# Mutating a minibinder against a fimbrial-type adhesion domain

The target is a fimbrial-type adhesion domain-containing protein from Enterobacterales.

Target sequence: MKLNKIMLAAVLSFGALSAAHAAPGGSGTVTFTGSIIDAPCSIAPGSDNQTKDLGQVSKTRLAQNGNTGFSMPVPFDIQLQDCDIATMKTVSVTFTGSPSAHDVTKLGLNGTAGGASIAIVNGSGPVDLGVATQPQTLVNGNNTLNFSAFLVGSGNAATPPVEGTFSSVATFMLDYV

Starting binder: SKYSIYEFEKDGETKYVKIPKSKVEPLAAIFSDGPLEYVFLRNKKSGEIYIFIYDKETKESEEYKIKKVN

Co-folded model of the target and the binder:
Amino acid sequence: MKLNKIMLAAVLSFGALSAAHAAPGGSGTVTFTGSIIDAPCSIAPGSDNQTKDLGQVSKTRLAQNGNTGFSMPVPFDIQLQDCDIATMKTVSVTFTGSPSAHDVTKLGLNGTAGGASIAIVNGSGPVDLGVATQPQTLVNGNNTLNFSAFLVGSGNAATPPVEGTFSSVATFMLDYV
Amino acid sequence: SKYSIYEFEKDGETKYVKIPKSKVEPLAAIFSDGPLEYVFLRNKKSGEIYIFIYDKETKESEEYKIKKVN
């Protein structure tokens, strides 16, 4: 009788004494950020904050035809994920930002470059600042909103392109119907 | 017909492309075919039309001035 009690106690005590111990080599933190939105689609990570390089564009190219030339378009997209089209079946996009002094429908350049604007286009044509795109029909699951951006000259023969660096920021807003 | 036909020169050869009229009429349009993205742009002063072709897989870009056939 006593021997059986000792054997049972030894089995239980062996399993109960494990402890985790942190290694002595440093510690740190990882911060996770994001948002939960009331929308039929998620926006893919990276689509909500993009940087696109329009490249090094010669001012001679922009100066063509009385300062109406344009650069090679650079594609960008907004990737929508996990779309549920039970109630809302289309999406449109509105871009906003600092308008160009040369064309208020286009983005202005911030920096030392001048005499040019940034244009955005999609499958329906020019995408003017503050104007919603034509509605795009959604499918369940993944949907992609395709755009391209490029530099265009001022369109004014008296205002040639000015070499330099530039940046511009556009904010986009999605409307579902 | 739903298409207009355009021609351009590549490597000394005349090439042809069919483009939906709904994409040409706005004078700036994008469409895709597999890894290829196409952008149409029209210069507002000269009226010249360009097609830009970007290959998403190779990262290569091509540019052609195109003319409507007939």

All structures and binding effects described here are computed, and none has been measured.

## Leucine in place of Glu37, tyrosine in place of Leu41 and Arg42

Here is the call for these binder mutations: predicted binding is down. They replace two charges and add aromatic bulk along the fourth strand. Neither the starting binder nor the variant docks reliably, so no contact explains the drop. The starting binder remains the working design.

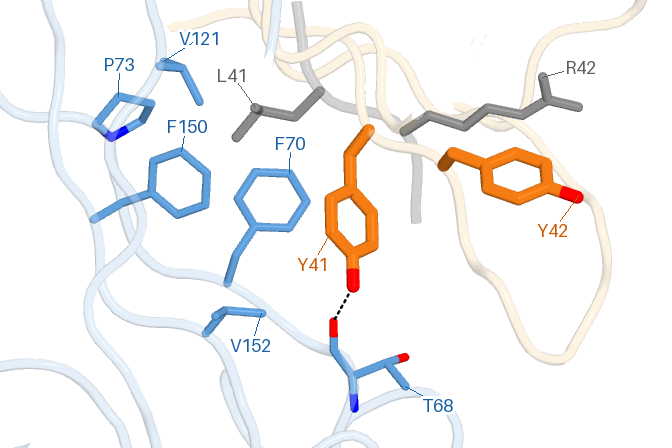
Tyrosine in place of Leu41 and Arg42 near target Phe70, Pro73 and Phe150, with old side chains gray, new ones orange and target residues blue. These views use one predicted model apiece and draw its polar contacts as dashes; the text goes by what most predictions agree on, which may be fewer bonds.

## Leucine in place of Phe52 and Ser61

This pair is worth a look, because it is predicted to impair binding. The binder's fifth strand loses an aromatic ring, and its sixth trades a small hydroxyl for a hydrophobic branch. Placement on the target stays uncertain, leaving the cause open.

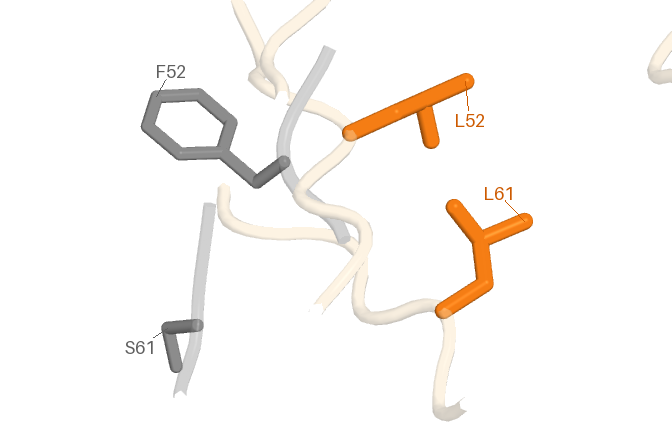
Leucine in place of Phe52 and Ser61, with the old binder laid onto the new pose and no target residue close enough to draw.

## Leucine in place of Ala28, glutamate in place of Val39, aspartate in place of Phe52

Under these mutations, computed affinity goes down. Two hydrophobic strand residues become acidic, while the third strand gains bulk. Charged groups are costly to bury, but without a dependable complex that is only a possible explanation.

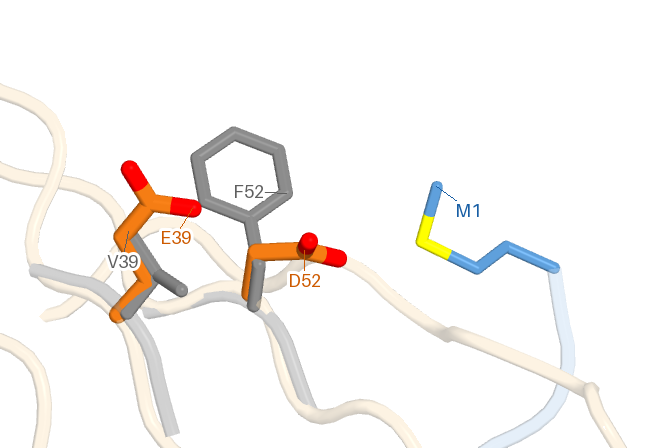
Aspartate in place of Phe52 and glutamate in place of Val39, with the old binder laid onto the new pose and target Met1 drawn.

## Alanine in place of Ser61, leucine in place of Glu63

Here's my read on this prediction: probably a loss in affinity. Both mutations remove polar groups from the binder's sixth strand. The added hydrophobicity brings no settled binding mode, and there are no trustworthy contacts to compare.

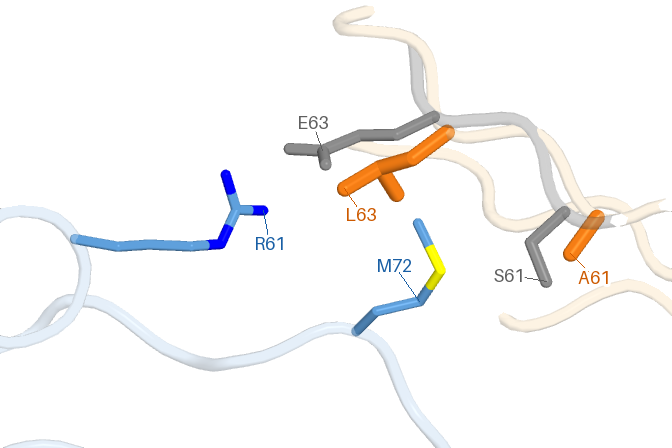
Alanine in place of Ser61 and leucine in place of Glu63, near target Arg61 and Met72.

## Isoleucine in place of Asn43, methionine in place of Glu48, glycine in place of Tyr50

The call for this trio is that modelled binding is down. Two polar side chains on the fourth and fifth strands turn hydrophobic, and a ring disappears. Glycine often destabilizes a strand, though the unresolved docking cannot show whether that matters here.

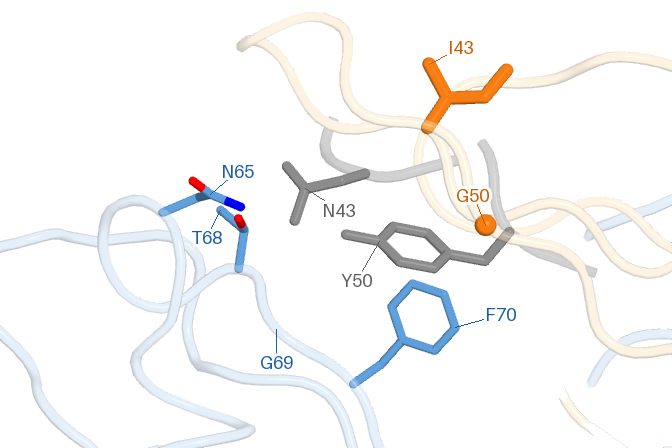
Isoleucine in place of Asn43 and glycine in place of Tyr50, near target Asn65, Thr68 and Phe70.

## Leucine in place of Ala28, phenylalanine in place of Arg42

This variant merits a look, because it is expected to weaken binding. It adds hydrophobic surface to the third and fourth strands, yet still finds no definite seat on the target. Neither mutation can be singled out.

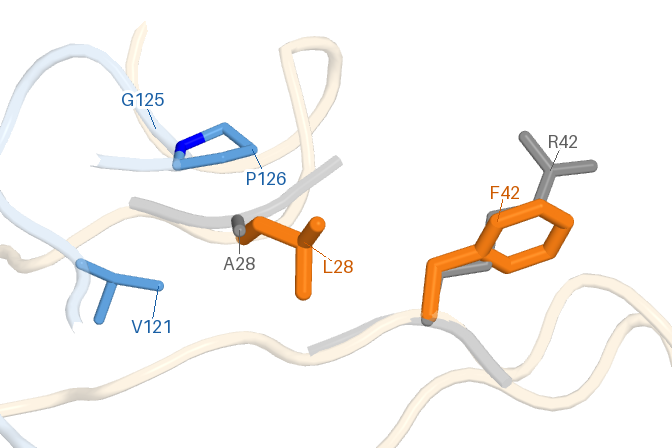
Leucine in place of Ala28 and phenylalanine in place of Arg42, with target Val121, Gly125 and Pro126.

## Threonine in place of Ile30, leucine in place of Phe52, lysine in place of Glu63

Under this combination, predicted affinity falls. The third strand becomes more polar, the fifth loses a ring, and a charge on the sixth is reversed. The complex is again too uncertain to reveal why the variant does worse.

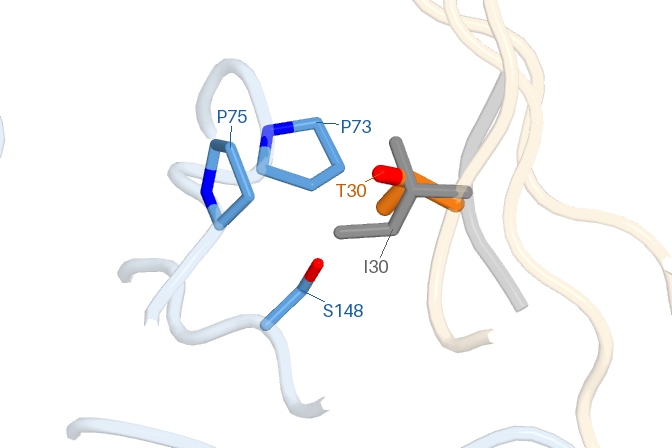
Threonine in place of Ile30, with the old binder laid onto the new pose and target Pro73, Pro75 and Ser148 drawn.

## Lysine in place of Pro26, leucine in place of Ala29

My read on this computed result: probably no real difference. Lysine replaces a rigid proline in the binder's helix, and leucine enlarges a third-strand side chain. Docking remains ambiguous, and the starting binder is still the working design.

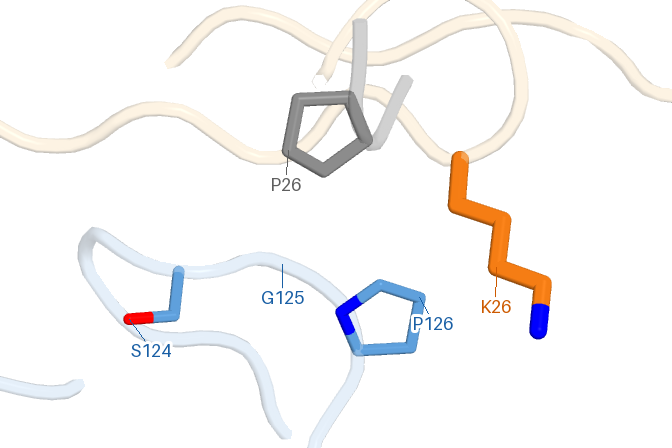
Lysine in place of Pro26, near target Ser124, Gly125 and Pro126.

## Threonine in place of Pro26, valine in place of Ser32

Here is the call for this pair: predicted binding is up. A credible complex now appears, with binder Thr26 brushing target Ser124 and Gly125, and binder Val32 grazing target Asn146.

Such light contacts hardly explain the gain. Threonine restores a backbone NH that proline lacks, and valine favors strands, so the pair may help by shaping the binder. Both are carried into the working design.

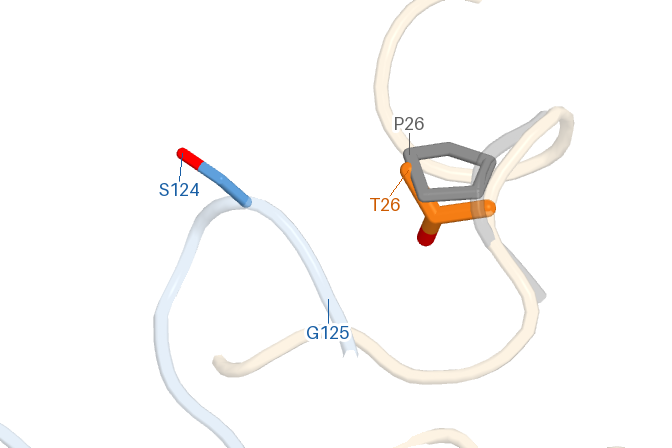
Threonine in place of Pro26, beside target Ser124 and Gly125.

## Isoleucine in place of Leu27, proline in place of Glu63

These mutations are worth a look, because they impair modelled binding. In the working design, loop residue Leu27 just reaches target Pro126, while Glu63 forms a salt bridge with target Arg61. The variant loses its defined placement. Proline cannot supply that charge and also disrupts strand hydrogen bonding, making it the likelier culprit.

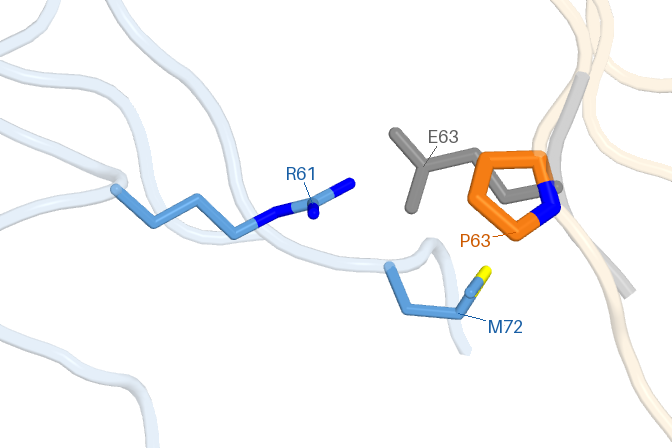
Proline in place of Glu63, near target Arg61 and Met72.

## Valine in place of Ala28, phenylalanine in place of Tyr50, leucine in place of Glu63

Under these three, computed affinity goes down sharply, and the docking becomes unreliable. Binder Ala28 ordinarily rests against target Val121 and makes a backbone hydrogen bond with target Gly125, a close approach that valine may crowd. Binder Tyr50, which lies against target Phe70, loses its hydroxyl, and leucine at 63 cannot pair with target Arg61. Any of these could contribute.

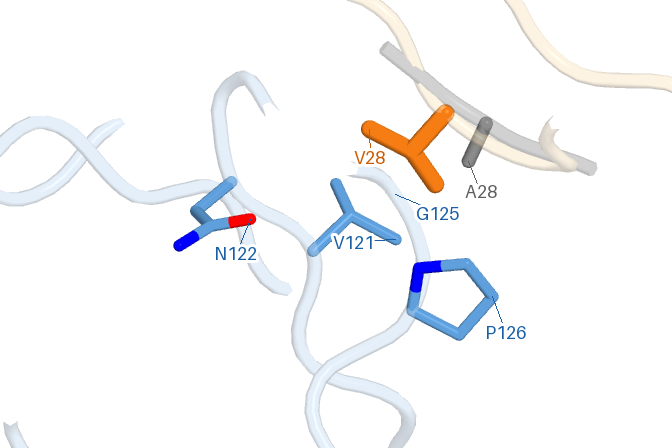
Valine in place of Ala28, with the variant laid onto the earlier pose beside target Val121, Asn122, Gly125 and Pro126.

## Methionine in place of Thr26, valine in place of Ile30, tyrosine in place of Arg42

Here's my read on this modelled variant: probably a loss in affinity, with no clear binding mode left. Binder Ile30 nestles among target Val121, Asn122, Phe147 and Ser148, and its backbone hydrogen-bonds to that of Asn122. The shorter valine may underfill this site. Binder Thr26 and Arg42 make only glancing contacts, but their replacements could matter too.

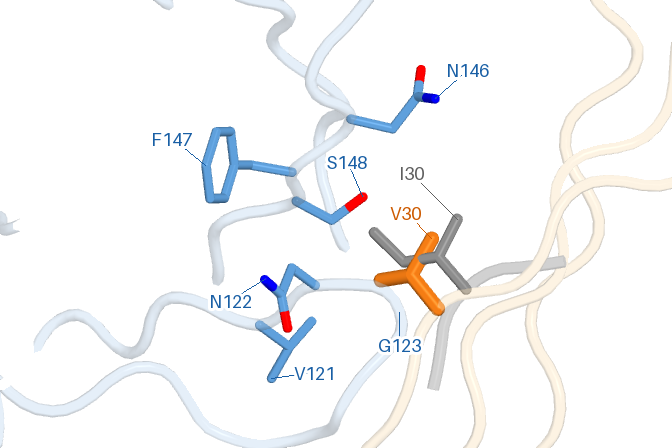
Valine in place of Ile30, among target Val121, Asn122, Phe147 and Ser148.

## Arginine in place of Thr26, leucine in place of Tyr50

The call here is that expected binding is down. The variant no longer docks convincingly. Leucine removes the binder ring that meets target Phe70, which may cost useful aromatic packing, while arginine puts a long, charged chain where threonine skims target Ser124 and Gly125. The two effects cannot be separated.

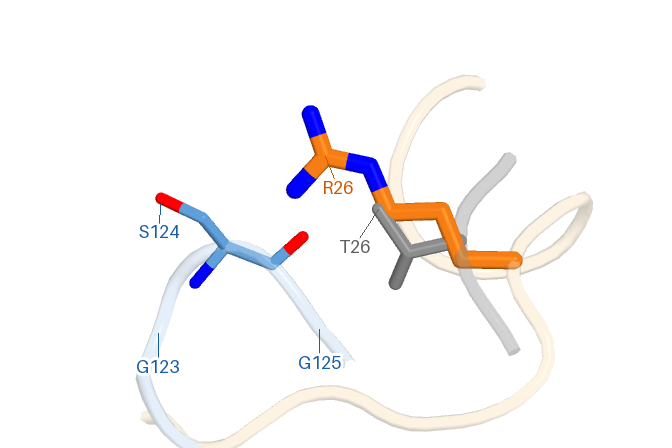
Arginine in place of Thr26, near target Gly123, Ser124 and Gly125.

## Glycine in place of Ala29, leucine in place of Ile30

This pair deserves a look, because it is predicted to improve binding. Binder Leu30 keeps the backbone hydrogen bond to target Asn122 and the packing with Val121, Asn122 and Phe147, while exchanging Ser148 for Asn146. Binder position 29 still grazes target Asn122, and now Gly125 instead of Gly123.

Elsewhere, binder Lys56 gains a salt bridge with target Asp77. Binder Glu37 meets target Pro75 but also nears the like-charged Asp77, and binder Ala28 leaves target Val121. Glycine's flexibility and leucine's different branching may together let the binder reseat. Both join the working design.

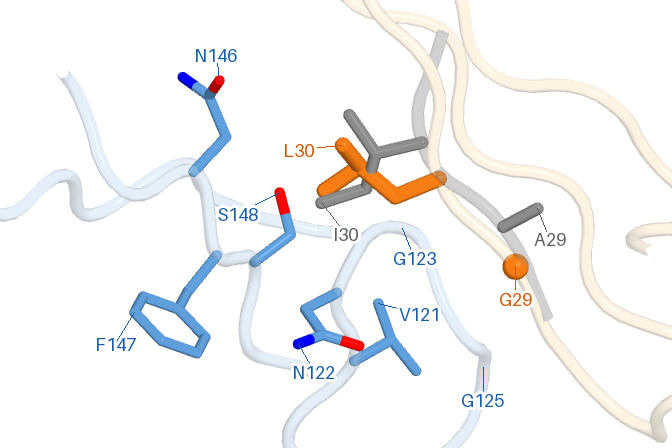
Glycine in place of Ala29 and leucine in place of Ile30, near target Val121, Asn122, Asn146 and Phe147.

## Threonine in place of Leu30, tyrosine in place of Phe52

Under these mutations, predicted affinity drops steeply, and the complex loses definition. Both put a hydroxyl into a packed site. Binder Leu30 normally sits against target Val121 and Phe147, and binder Phe52 against target Phe70, Met72 and Pro73. These largely nonpolar surfaces probably offer poor compensation for the water a hydroxyl must shed.

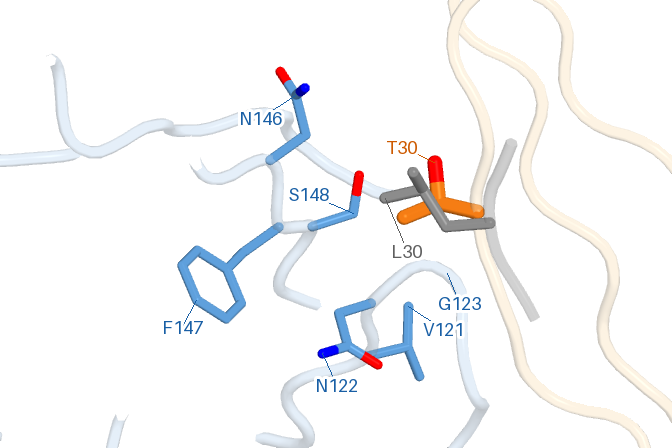
Threonine in place of Leu30, near target Val121, Asn122, Asn146 and Phe147.

## Asparagine in place of Lys23, phenylalanine in place of Arg42, asparagine in place of Glu48

My read on this prediction: probably a large gain in affinity. The mutated sites themselves explain little. In the binder's helix, Asn23 hydrogen-bonds to the backbone of target Gly123, as lysine did. Binder Phe42 only skims target Phe70, like arginine before it, and binder Asn48 gives up glutamate's faint touch on target Asn65.

Other residues shift. Binder Asn43 moves from target Asn65 to Phe70, binder Ser46 takes up Asn65, and binder Ala28 settles against target Gly125, while binder Phe52 leaves target Phe70. The benefit may come from this adjusted fit. All three mutations enter the working design, though Phe42 also featured in an earlier predicted loss.

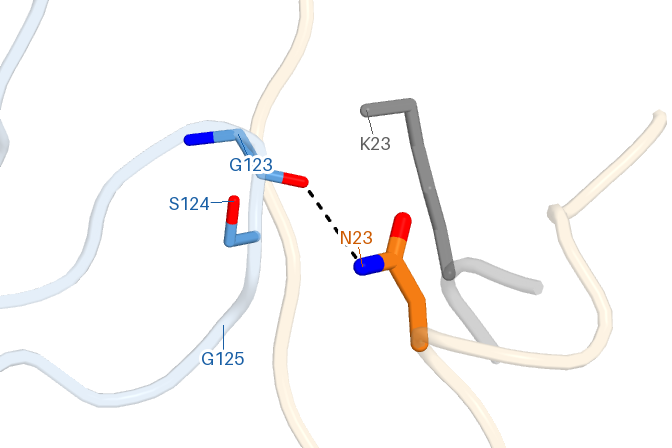
Asparagine in place of Lys23, beside target Gly123, Ser124 and Gly125.

## Isoleucine in place of Asn23, threonine in place of Leu30

Here is the call for this variant: computed binding is far down. Binder Ile23 touches target Gly123, but its side chain cannot make asparagine's hydrogen bond. Binder Thr30 keeps the backbone bond to target Asn122 yet loses leucine's packing with target Asn146 and Ser148. Binder Ala28 and Lys56 also slip off target Gly125 and Pro75, respectively, suggesting a broader loosening.

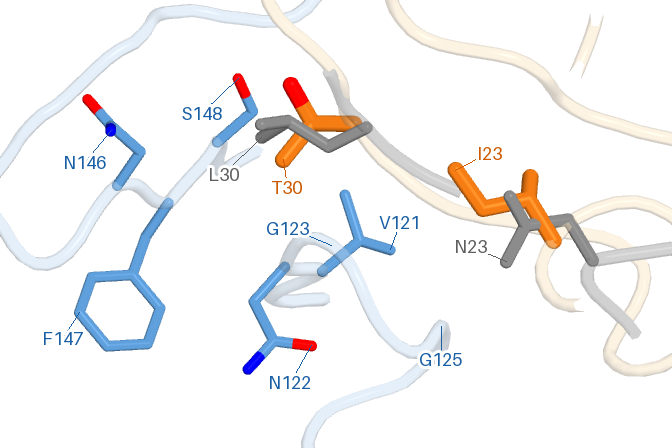
Isoleucine in place of Asn23 and threonine in place of Leu30, near target Val121, Asn122, Gly123 and Phe147.

## Glutamate in place of Thr26, threonine in place of Leu30

This pair is worth a look, because it is predicted to impair binding severely. Binder Glu26 brushes target Ser124, Gly125 and Pro126 just as threonine does. Binder Thr30 adds hydrogen bonds to the backbone of target Asn122 and Gly123, but loses target Asn146, Phe147 and Ser148.

Binder Phe52 regains target Phe70, while binder Lys56 loses target Pro75 and the salt bridge to Asp77. The new hydrogen bonds apparently cannot repay these losses. Every variant with Thr30 fares worse, although none tests it alone.

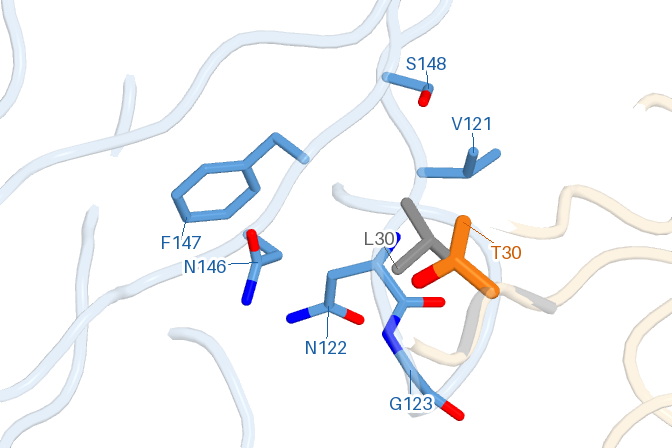
Threonine in place of Leu30, near target Val121, Asn122, Gly123 and Phe147.

## What the target wants from a binder

The best design carries Asn23, Thr26, Gly29, Leu30, Val32, Phe42 and Asn48. It is predicted to bind far better than the starting binder, through a confidently modelled interface.

Final binder: SKYSIYEFEKDGETKYVKIPKSNVETLAGLFVDGPLEYVFLFNKKSGNIYIFIYDKETKESEEYKIKKVN

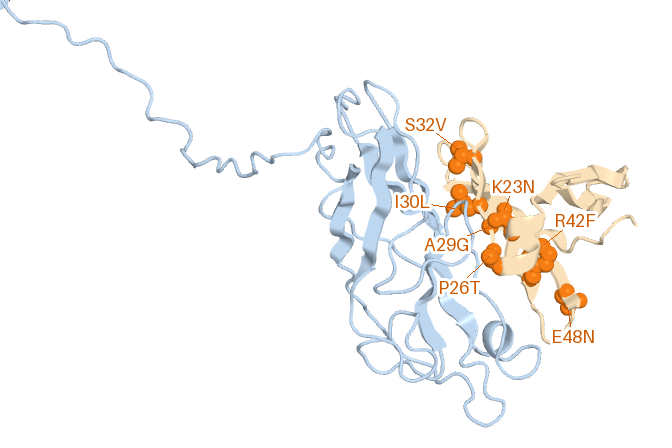
The final complex, with the target pale blue, the binder pale orange and side chains that differ from the start as orange spheres.

Because every mutation arrives with others, single-position preferences are inferences. The predictions favor leucine at binder position 30, filling the site formed by target Val121, Asn122, Asn146, Phe147 and Ser148 while its backbone bonds to Asn122. Nearby, they favor small binder residues at 28 and 29 along the target's Gly123 to Pro126 loop, threonine at 26, valine at 32, and a hydrogen-bond donor at 23 for target Gly123.

They also favor keeping a hydrophobic and aromatic face. Binder Leu41 and Tyr50 meet target Phe70, Val39 and Phe52 meet target Pro73, and Tyr54 meets target Pro75. Polar binder residues complete the interface: Asn43 hydrogen-bonds to target Thr68, Lys56 pairs with target Asp77, and Glu63 with target Arg61. Binder Phe42 and Asn48 belong to the favored combination without a clear direct role.

The predictions disfavor variants that shrink binder position 30 or make it polar, enlarge Ala28, replace Tyr50 or Phe52, or remove the negative charge at 63.